# Designing an antibody Fv against a bacterial DUF4258 protein

The target is a bacterial DUF4258 domain-containing protein: MFQRRISMEDIRRVLETGEVIEEYPDDTPYPSRLILGWNGTKPLHVVIADNNEDKETIIITAYEPNQNEWESGFKRRKLE

The starting Fv, numbered sequentially along each chain: VH: QVQLVQSGAELKKPGASVKLSCKASGYTFTFLVISWVKQATGQGLEWIGEILPLFGYTYYNEKFKGRATLTADKSTSTAYMELRSLRSEDSAVYFCARIFNIHSLDIWGTGTTVTVSS VL: DIQMTQSPSSLSASVGDRVTITCKASDHNDFVMAWYQQKPGQAPRLLISGTSTLETGVPSRFSGSGTGKDYTLTISSLQPEDFATYYCQQNFIGFVTFGGGTKVEIK

Modelled complex:
């Protein structure tokens, strides 16, 4: 069985019910934002951009954040 | 213009290591995954692994785990692949490519030829 | 891990022919498929993403389709510049698998 995978269903759920936790207005070619969602108790981060002129959502990347980089709740980056 | 520029050809002896580079330009490097792909002469494409430069998160094909190391330098927008304990079957062209829209490799480097002479 | 069975491994066709290349995944998933063209001495070129989305600059004679385990790339009227090897590819986040390739040669 597949390990470390994030399905399209998982991503759609995050986009529908998740919370924007960071915005990246300077990203090129389109501004992007980071959305936090959950698959059960597992946090998921999805970065998306919108091409509003073509009315499309671009999924930039998705990953399972860990506590090395994120505080509990996975909404805020740890300070370095 | 989006580009991935790869380092030049390498000639190595068995048992040596090689570190290949892939410099990105024309887009926001940190958020887009870089994949590395091997192609031996006359053979198909074999995925080595990938890295998300933002946090250095990596995934590896089990075949290469323990011998390949992927890193990224956000300040220079450069991804690296180190392959250790080289063997003659590691002779191949190695491509870097970026993943866009979660699943497709839309921009490819021109490849780096590695030759391991026995 | 998911295995991709691409067929045929090679084919010969004439200019103007309709060519169909298939990929079958070893498992049912909610994947999308990408398709690549590679000419000798070059990097692969993305043709189709998202199973059926034609990439910018790719001629409309190329099309992709499929669901579940079975995916196809179709060239509706083969042109001289289409002689190449074609690869399917599917991706979970953190896991990429390519088909074995299909070499298309002129008859």
């Amino acid at each position: 069985m597949f390990q470390r995978r994030i399905s399209m269903e998982d991503i759609r759920r995050v986009l529908e019910t998740g919370e924007v936790i960071e915005e990246y207005p300077d990203d090129t070619p389109y501004p992007s934002r980071l959305i936090l969602g959950w698959n059960g108790t597992k946090p998921l981060h999805v970065v998306i951009a919108d091409n509003n002129e073509d009315k499309e959502t671009i999924i930039i990347t998705a990953y399972e954040p860990n506590q090395n980089e994120w505080e509990s709740g996975f909404k805020r980056r740890k300070l370095e | 213009q989006v580009q991935l520029v790869q380092s030049g050809a390498e000639l190595k002896k068995p048992g040596a290591s090689v570190k290949l580079s892939c410099k990105a330009s024309g887009y926001t490097f940190t958020f887009l995954v870089i994949s590395w792909v091997k192609q031996a002469t006359g053979q198909g494409l074999e995925w080595i692994g990938e890295i998300l430069p933002l946090f250095g998160y990596t995934y590896y094909n089990e075949k290469f785990k323990g011998r390949a190391t992927l890193t990224a330098d956000k300040s220079t927008s450069t991804a690296y692949m180190e392959l250790r304990s080289l063997r003659s079957e590691d002779s191949a062209v190695y491509f870097c490519a970026r993943i866009f829209n979660i699943h497709s490799l839309d921009i490819w480097g021109t490849g780096t030829t590695v030759t391991v002479s026995s | 891990d998911i295995q991709m069975t691409q067929s045929p491994s090679s084919l010969s066709a004439s200019v103007g022919d309709r060519v169909t290349i298939t990929c079958k995944a070893s498992d049912h998933n909610d994947f999308v498929m990408a398709w690549y063209q590679q000419k000798p001495g070059q990097a692969p070129r993305l043709l189709i993403s998202g199973t059926s989305t034609l990439e910018t600059g790719v001629p409309s004679r190329f099309s992709g389709s499929g669901t579940g385990k079975d995916y196809t790339l179709t060239i509706s009227s083969l042109q001289p510049e289409d002689f190449a090897t074609y690869y399917c590819q599917q991706n979970f986040i953190g896991f990429v698998t390519f088909g074995g390739g299909t070499k298309v040669e002129i008859k």

Every structure and outcome here is a computed prediction, and none has been tested in the lab.

## The heavy-chain loops and CDR-L1

Does the Fv bind better with heavy-chain Y57→N? No, it is predicted to do worse. This CDR-H2 change swaps an aromatic ring for a small amide. Neither the starting design nor the variant settles reliably on the target, so contacts cannot explain the drop.

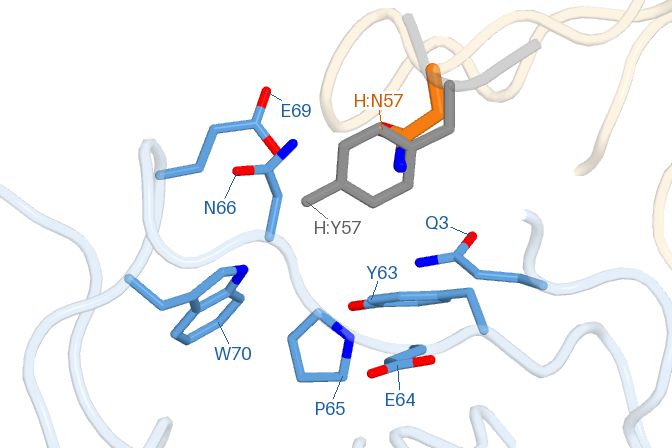
Heavy-chain Y57→N with target Y63, E69 and W70, showing the old side chain in gray, the new one in orange and target residues in blue. Each close-up shows one of several predicted models, with close polar atoms joined by dashes; the description keeps to bonds found in a majority of the models.

How does heavy-chain N101→F affect binding? Unfavourably, in the prediction. A large hydrophobic ring replaces a polar side chain in CDR-H3, and the Fv's placement stays uncertain.

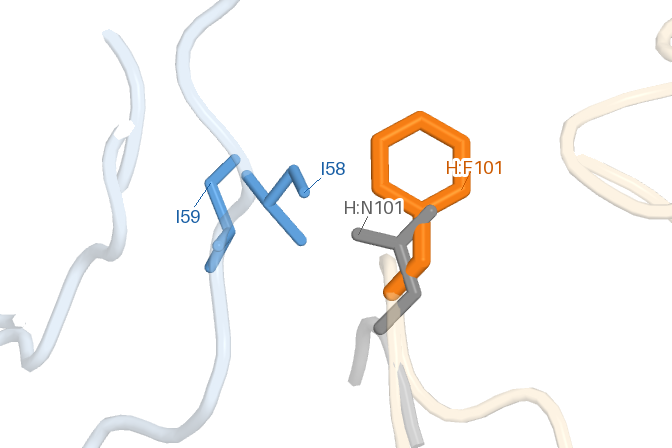
Heavy-chain N101→F with target I58 and I59.

What is the verdict on heavy-chain Y57→I? It is predicted to be detrimental. Isoleucine is hydrophobic but lacks tyrosine's flat ring and hydroxyl, and again no dependable binding mode emerges.

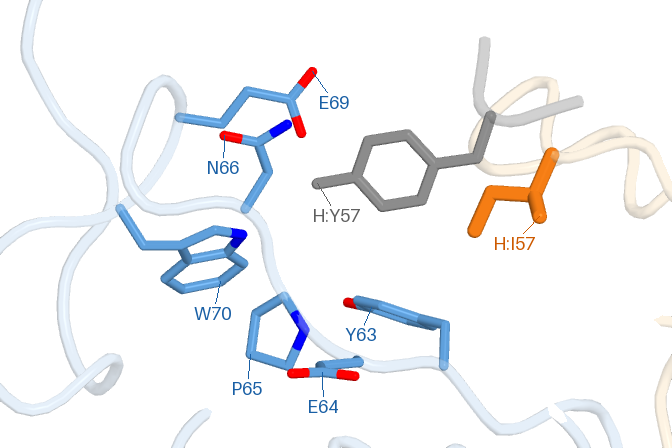
Heavy-chain Y57→I with target Y63, E69 and W70.

Does heavy-chain Y57→D improve binding, or is it a liability? It's a predicted liability. A short, negative side chain also fares worse than tyrosine, with no trustworthy structure to say why.

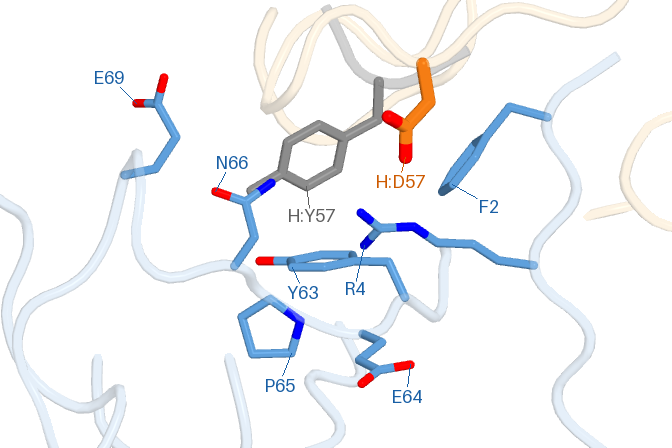
Heavy-chain Y57→D with target R4, Y63, E64 and E69.

Do heavy-chain F31→Y, L32→F and N101→M, together with light-chain D30→Q, set the design back? Yes, the model says they do. They add bulk to CDR-H1 and CDR-H3 and remove a charge from CDR-L1. The complex remains ill-defined, and no single change can be blamed.

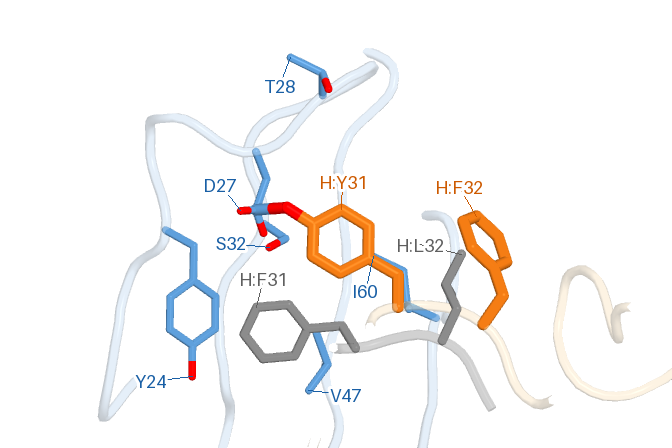
Heavy-chain F31→Y and L32→F with target Y24, D27, V47 and I60.

Is binding better with light-chain D30→E alone? No, it is predicted to be about the same. The change keeps the negative charge and lengthens its reach, without settling where the Fv sits. It is not kept.

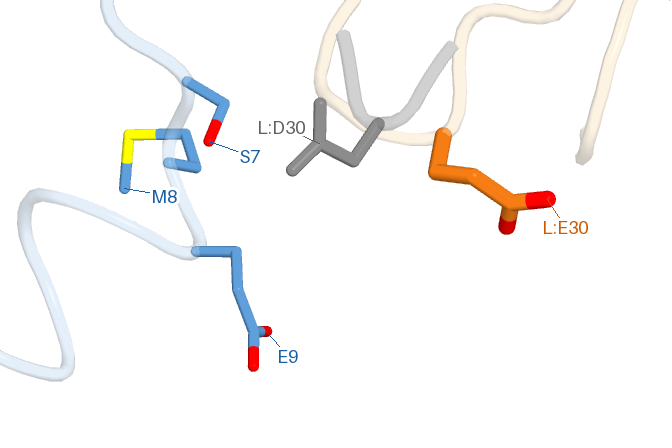
Light-chain D30→E with target S7, M8 and E9.

What effect does heavy-chain Y57→L have? An unfavourable one: modelled binding suffers. The docking is still uncertain, but with leucine and isoleucine both falling short, hydrophobicity alone seems a poor substitute for tyrosine. The starting design remains the current lead.

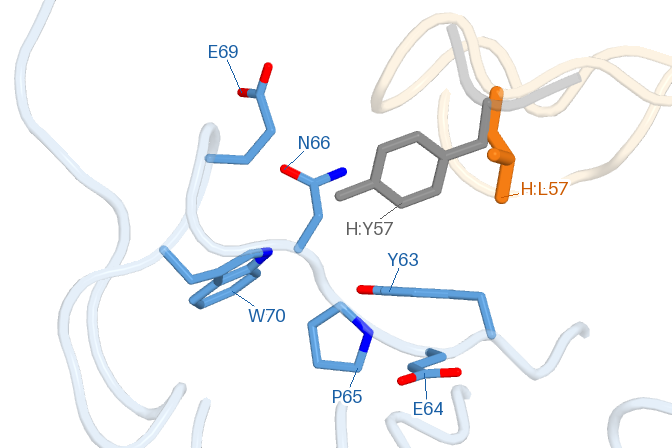
Heavy-chain Y57→L with target Y63, E69 and W70.

## CDR-H2 and the light-chain loops

Where does the verdict fall on heavy-chain L54→K? It is predicted to be beneficial, and this variant becomes the current lead. With leucine the Fv has no clear placement. With lysine it has one, in which this CDR-H2 side chain lies against target Y24.

Lysine's long hydrocarbon stem can rest on an aromatic ring while its charged tip stays exposed, which may suit a spot close in sequence to the target's acidic D26 and D27. The tip also comes near target R77, another positive charge, so the fit is not ideal.

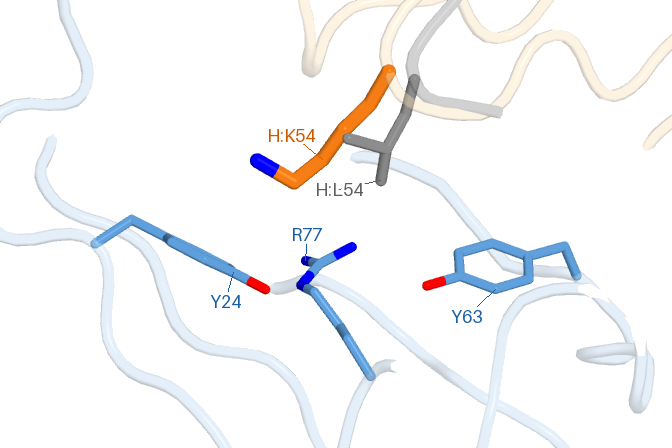
Heavy-chain L54→K with target Y24, Y63 and R77.

Is light-chain F92→E a help or a liability? Neither; it is neutral in the prediction and is not kept. The CDR-L3 phenylalanine rests against target R5, whereas glutamate only grazes it and forms no salt bridge despite the opposite charges. A hydrogen bond from the heavy-chain T58 backbone to target Q3 also disappears. Apparently neither contact carries much weight.

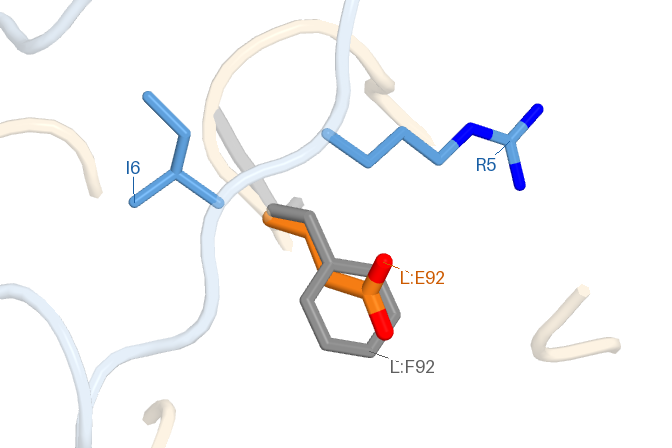
Light-chain F92→E with target R5 and I6.

Do heavy-chain V33→F, L52→G and F55→L, plus light-chain F31→I, undermine what the current lead does well? Yes, predicted binding worsens, and the Fv loses its defined placement.

In the lead, heavy-chain L52 packs against target T61 and Y63, and heavy-chain F55 against target Y63, W70 and R77. Light-chain F31 covers target M8, while heavy-chain V33 just brushes target T61. Shrinking the first three plausibly strips away useful packing, and enlarging the fourth could crowd the interface, but these effects cannot be separated.

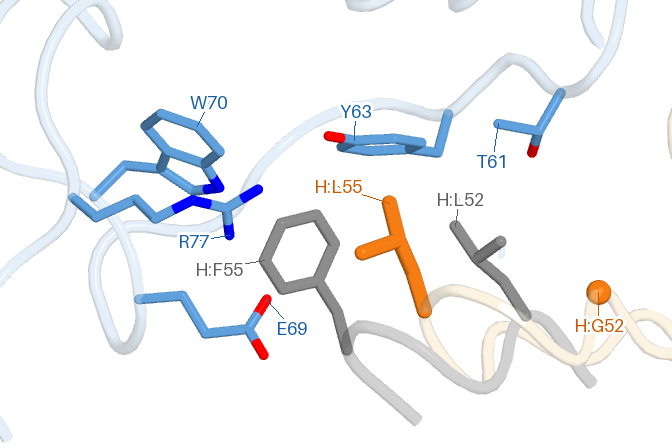
Heavy-chain F55→L and L52→G with target T61, Y63, W70 and R77.

Does the Fv bind better with heavy-chain Y57→H? Yes, it is predicted to, and the variant takes over as the current lead. Tyrosine packs against target Y63 and hydrogen-bonds to target E69. Histidine keeps the packing and gives up the bond.

Elsewhere, heavy-chain Y59 gains a hydrogen bond to the target's A62 backbone, and light-chain I93 meets target T61. Heavy-chain L52 loses its hold on target T61 and Y63, and the heavy-chain T58 bond to target Q3 goes. These trades do not clearly explain the gain. Histidine is the only replacement tried here that keeps an aromatic ring, which may be what target Y63 favors, although the others were tried before heavy-chain K54 was in place.

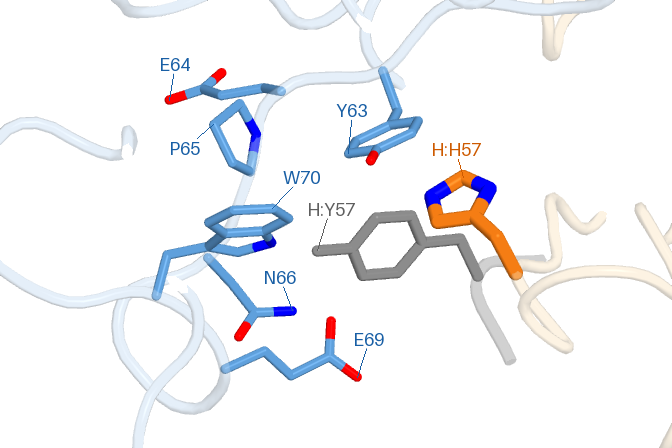
Heavy-chain Y57→H with target Y63, E69 and W70.

What do heavy-chain F31→L and K54→T, with light-chain D30→G and F95→Y, do to binding? They are strongly unfavourable: predicted binding is far worse, and no reliable complex remains.

In the current lead, heavy-chain F31 nestles among target T28, P29, Y30, A49 and I60. Heavy-chain K54 lies on target Y24 and forms a salt bridge with target D27, which short, uncharged threonine cannot do. Light-chain D30 only skims target M8, as light-chain F95 does target Q3 and R5. The heavy-chain changes therefore look the likelier causes, though neither is tested alone.

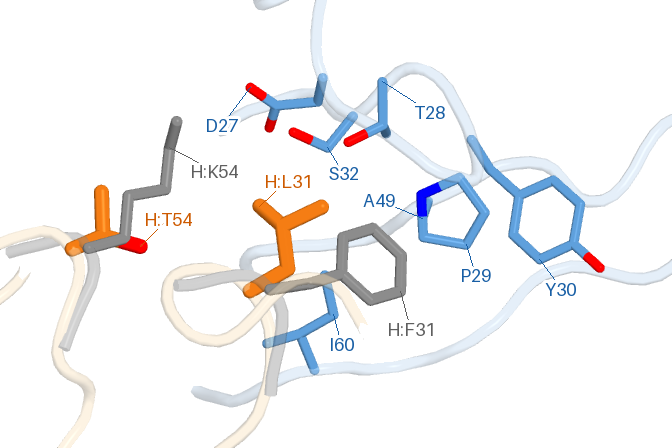
Heavy-chain F31→L and K54→T, with the variant laid onto the earlier design's pose, beside target D27, P29, Y30 and I60.

## Around CDR-H3 and CDR-H1

What is the verdict on heavy-chain N101→F in the current lead? Detrimental, by prediction, as it was in the starting design. Asparagine makes only glancing contact with target I59. Phenylalanine packs against target I58, and light-chain F31 gains contact with target M8. The added packing does not account for the decline; perhaps a bulky ring is awkward at this point in the loop.

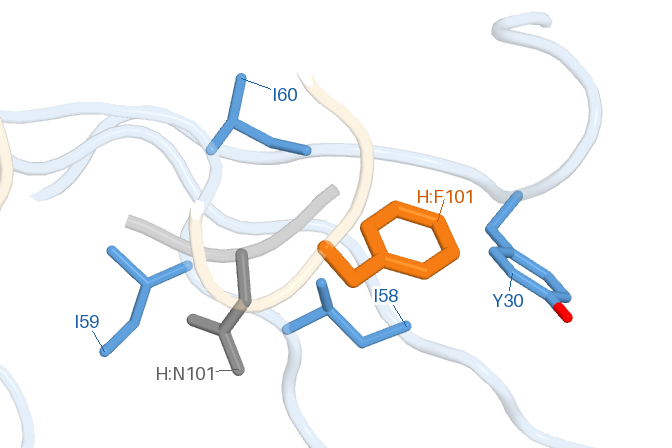
Heavy-chain N101→F with target Y30, I58, I59 and I60.

Does light-chain N91→G improve binding, or hurt it? Neither; the computed effect is neutral, and the lead stands. This CDR-L3 position has no lasting contact with the target in either form. Neighbouring light-chain F92 moves from target R5 to I11, and heavy-chain L52 regains target T61, with little net effect.

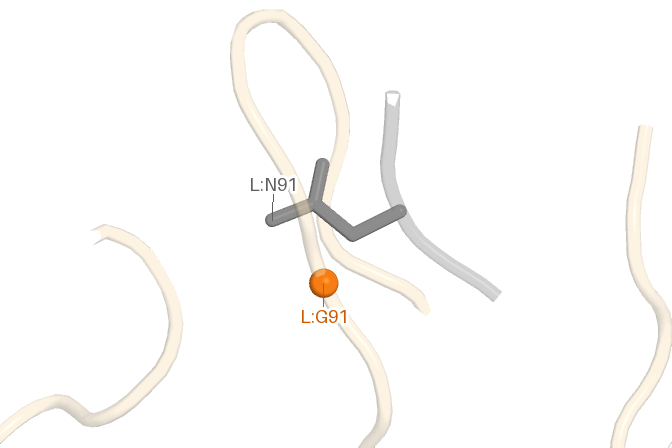
Light-chain N91→G, with no target residue close enough to be drawn.

Do heavy-chain Y27→D, N101→D and I102→L, along with light-chain M33→F, undermine the current lead? No, they are predicted to build on it, and all four are carried forward.

Heavy-chain L102 keeps isoleucine's packing against target M8 and I59 and adds a backbone-to-backbone hydrogen bond with that I59. Leucine branches farther from the backbone, which may ease this pairing with the target's strand. Heavy-chain D101 trades asparagine's slight touch on target I59 for packing against target I58. Heavy-chain D27 grazes target T28 and P29, where tyrosine had no steady partner. Light-chain position 33 makes no steady contact before or after.

Other contacts shift too. Heavy-chain F29 gains target P29, heavy-chain F55 gains target V47, and the heavy-chain K54 backbone hydrogen-bonds to target R77. Hydrogen bonds from heavy-chain T28 to target T28 and from heavy-chain Y59 to target A62 are lost. The credit belongs to the group, since no change is isolated.

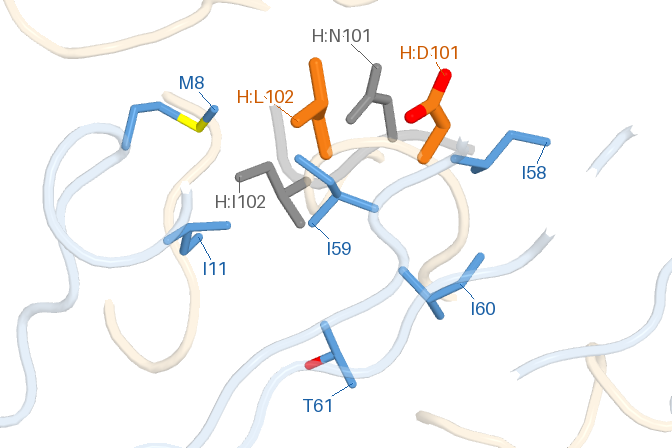
Heavy-chain I102→L and N101→D with target M8, I58, I59 and I60.

Does the Fv bind better with heavy-chain F29→L? Yes, predicted binding improves, and the change is kept. The CDR-H1 phenylalanine packs against target T28, P29, A49 and I60. Leucine gives up A49 and I60, lies along the target loop from D27 to Y30, and makes a backbone-to-backbone hydrogen bond with target T28.

Heavy-chain L32 also picks up target V47, while light-chain F92 lets go of target I6. The smaller side chain probably lets the two loops approach closely enough for their backbones to pair.

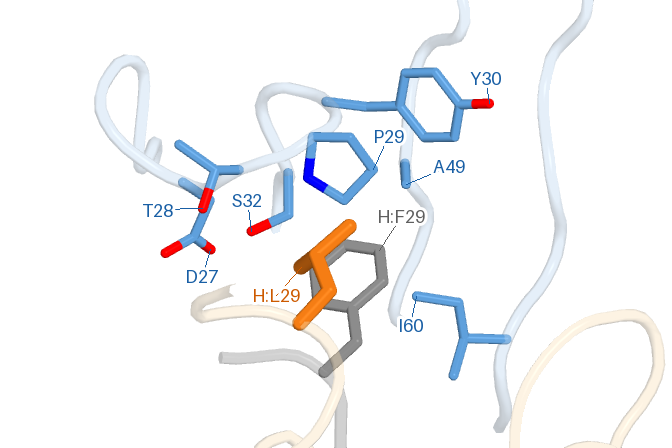
Heavy-chain F29→L with target D27, T28, P29, Y30, A49 and I60.

## The whole interface

That variant is the best overall, with a confidently modelled interface and far better predicted binding than the start. It carries heavy-chain Y27→D, F29→L, L54→K, Y57→H, N101→D and I102→L, plus light-chain M33→F.

Its sequence is: VH: QVQLVQSGAELKKPGASVKLSCKASGDTLTFLVISWVKQATGQGLEWIGEILPKFGHTYYNEKFKGRATLTADKSTSTAYMELRSLRSEDSAVYFCARIFDLHSLDIWGTGTTVTVSS VL: DIQMTQSPSSLSASVGDRVTITCKASDHNDFVFAWYQQKPGQAPRLLISGTSTLETGVPSRFSGSGTGKDYTLTISSLQPEDFATYYCQQNFIGFVTFGGGTKVEIK

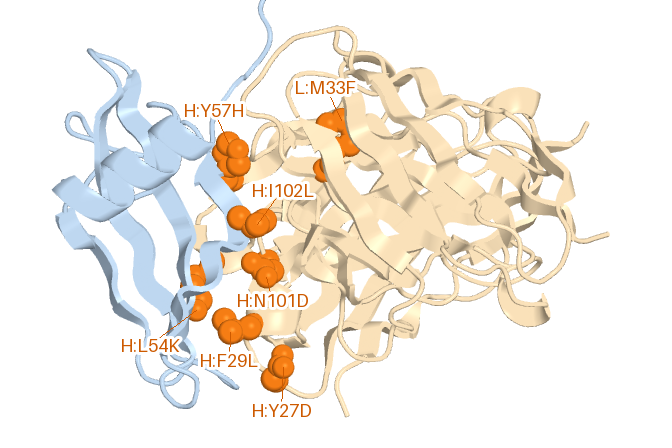
The whole final complex, with the target in pale blue, the binder in pale orange and side chains that differ from the start as orange spheres.

The predictions favor backbone pairing supported by hydrophobic packing. In CDR-H3, heavy-chain L102 and H103 pair with the backbone of target I59 and I60, while heavy-chain F100 covers target Y30, I58 and I60. In CDR-H1, heavy-chain T28 and L29 bond to target T28, with leucine preferred over phenylalanine at position 29. Light-chain I93 adds a backbone bond to target I6 and packs against target I11, T61 and A62.

In CDR-H2, the models favor a long, positive side chain at heavy-chain 54, lying on target Y24 and reaching target D27. They favor a small aromatic ring at heavy-chain 57 against target Y63. Heavy-chain L52 and F55 also meet that tyrosine, and F55 extends to target Y24, L34 and V47.

The predictions argue against phenylalanine at heavy-chain 101 and against aliphatic or small non-aromatic residues at heavy-chain 57. Trimming heavy-chain 52, 54 or 55 looks risky, though that evidence comes from combined changes. Light-chain 30, 91 and 92 each tolerate the single change tried. Two like-charge pairings remain unresolved: heavy-chain D101 near target E56, and light-chain D30 near target E9.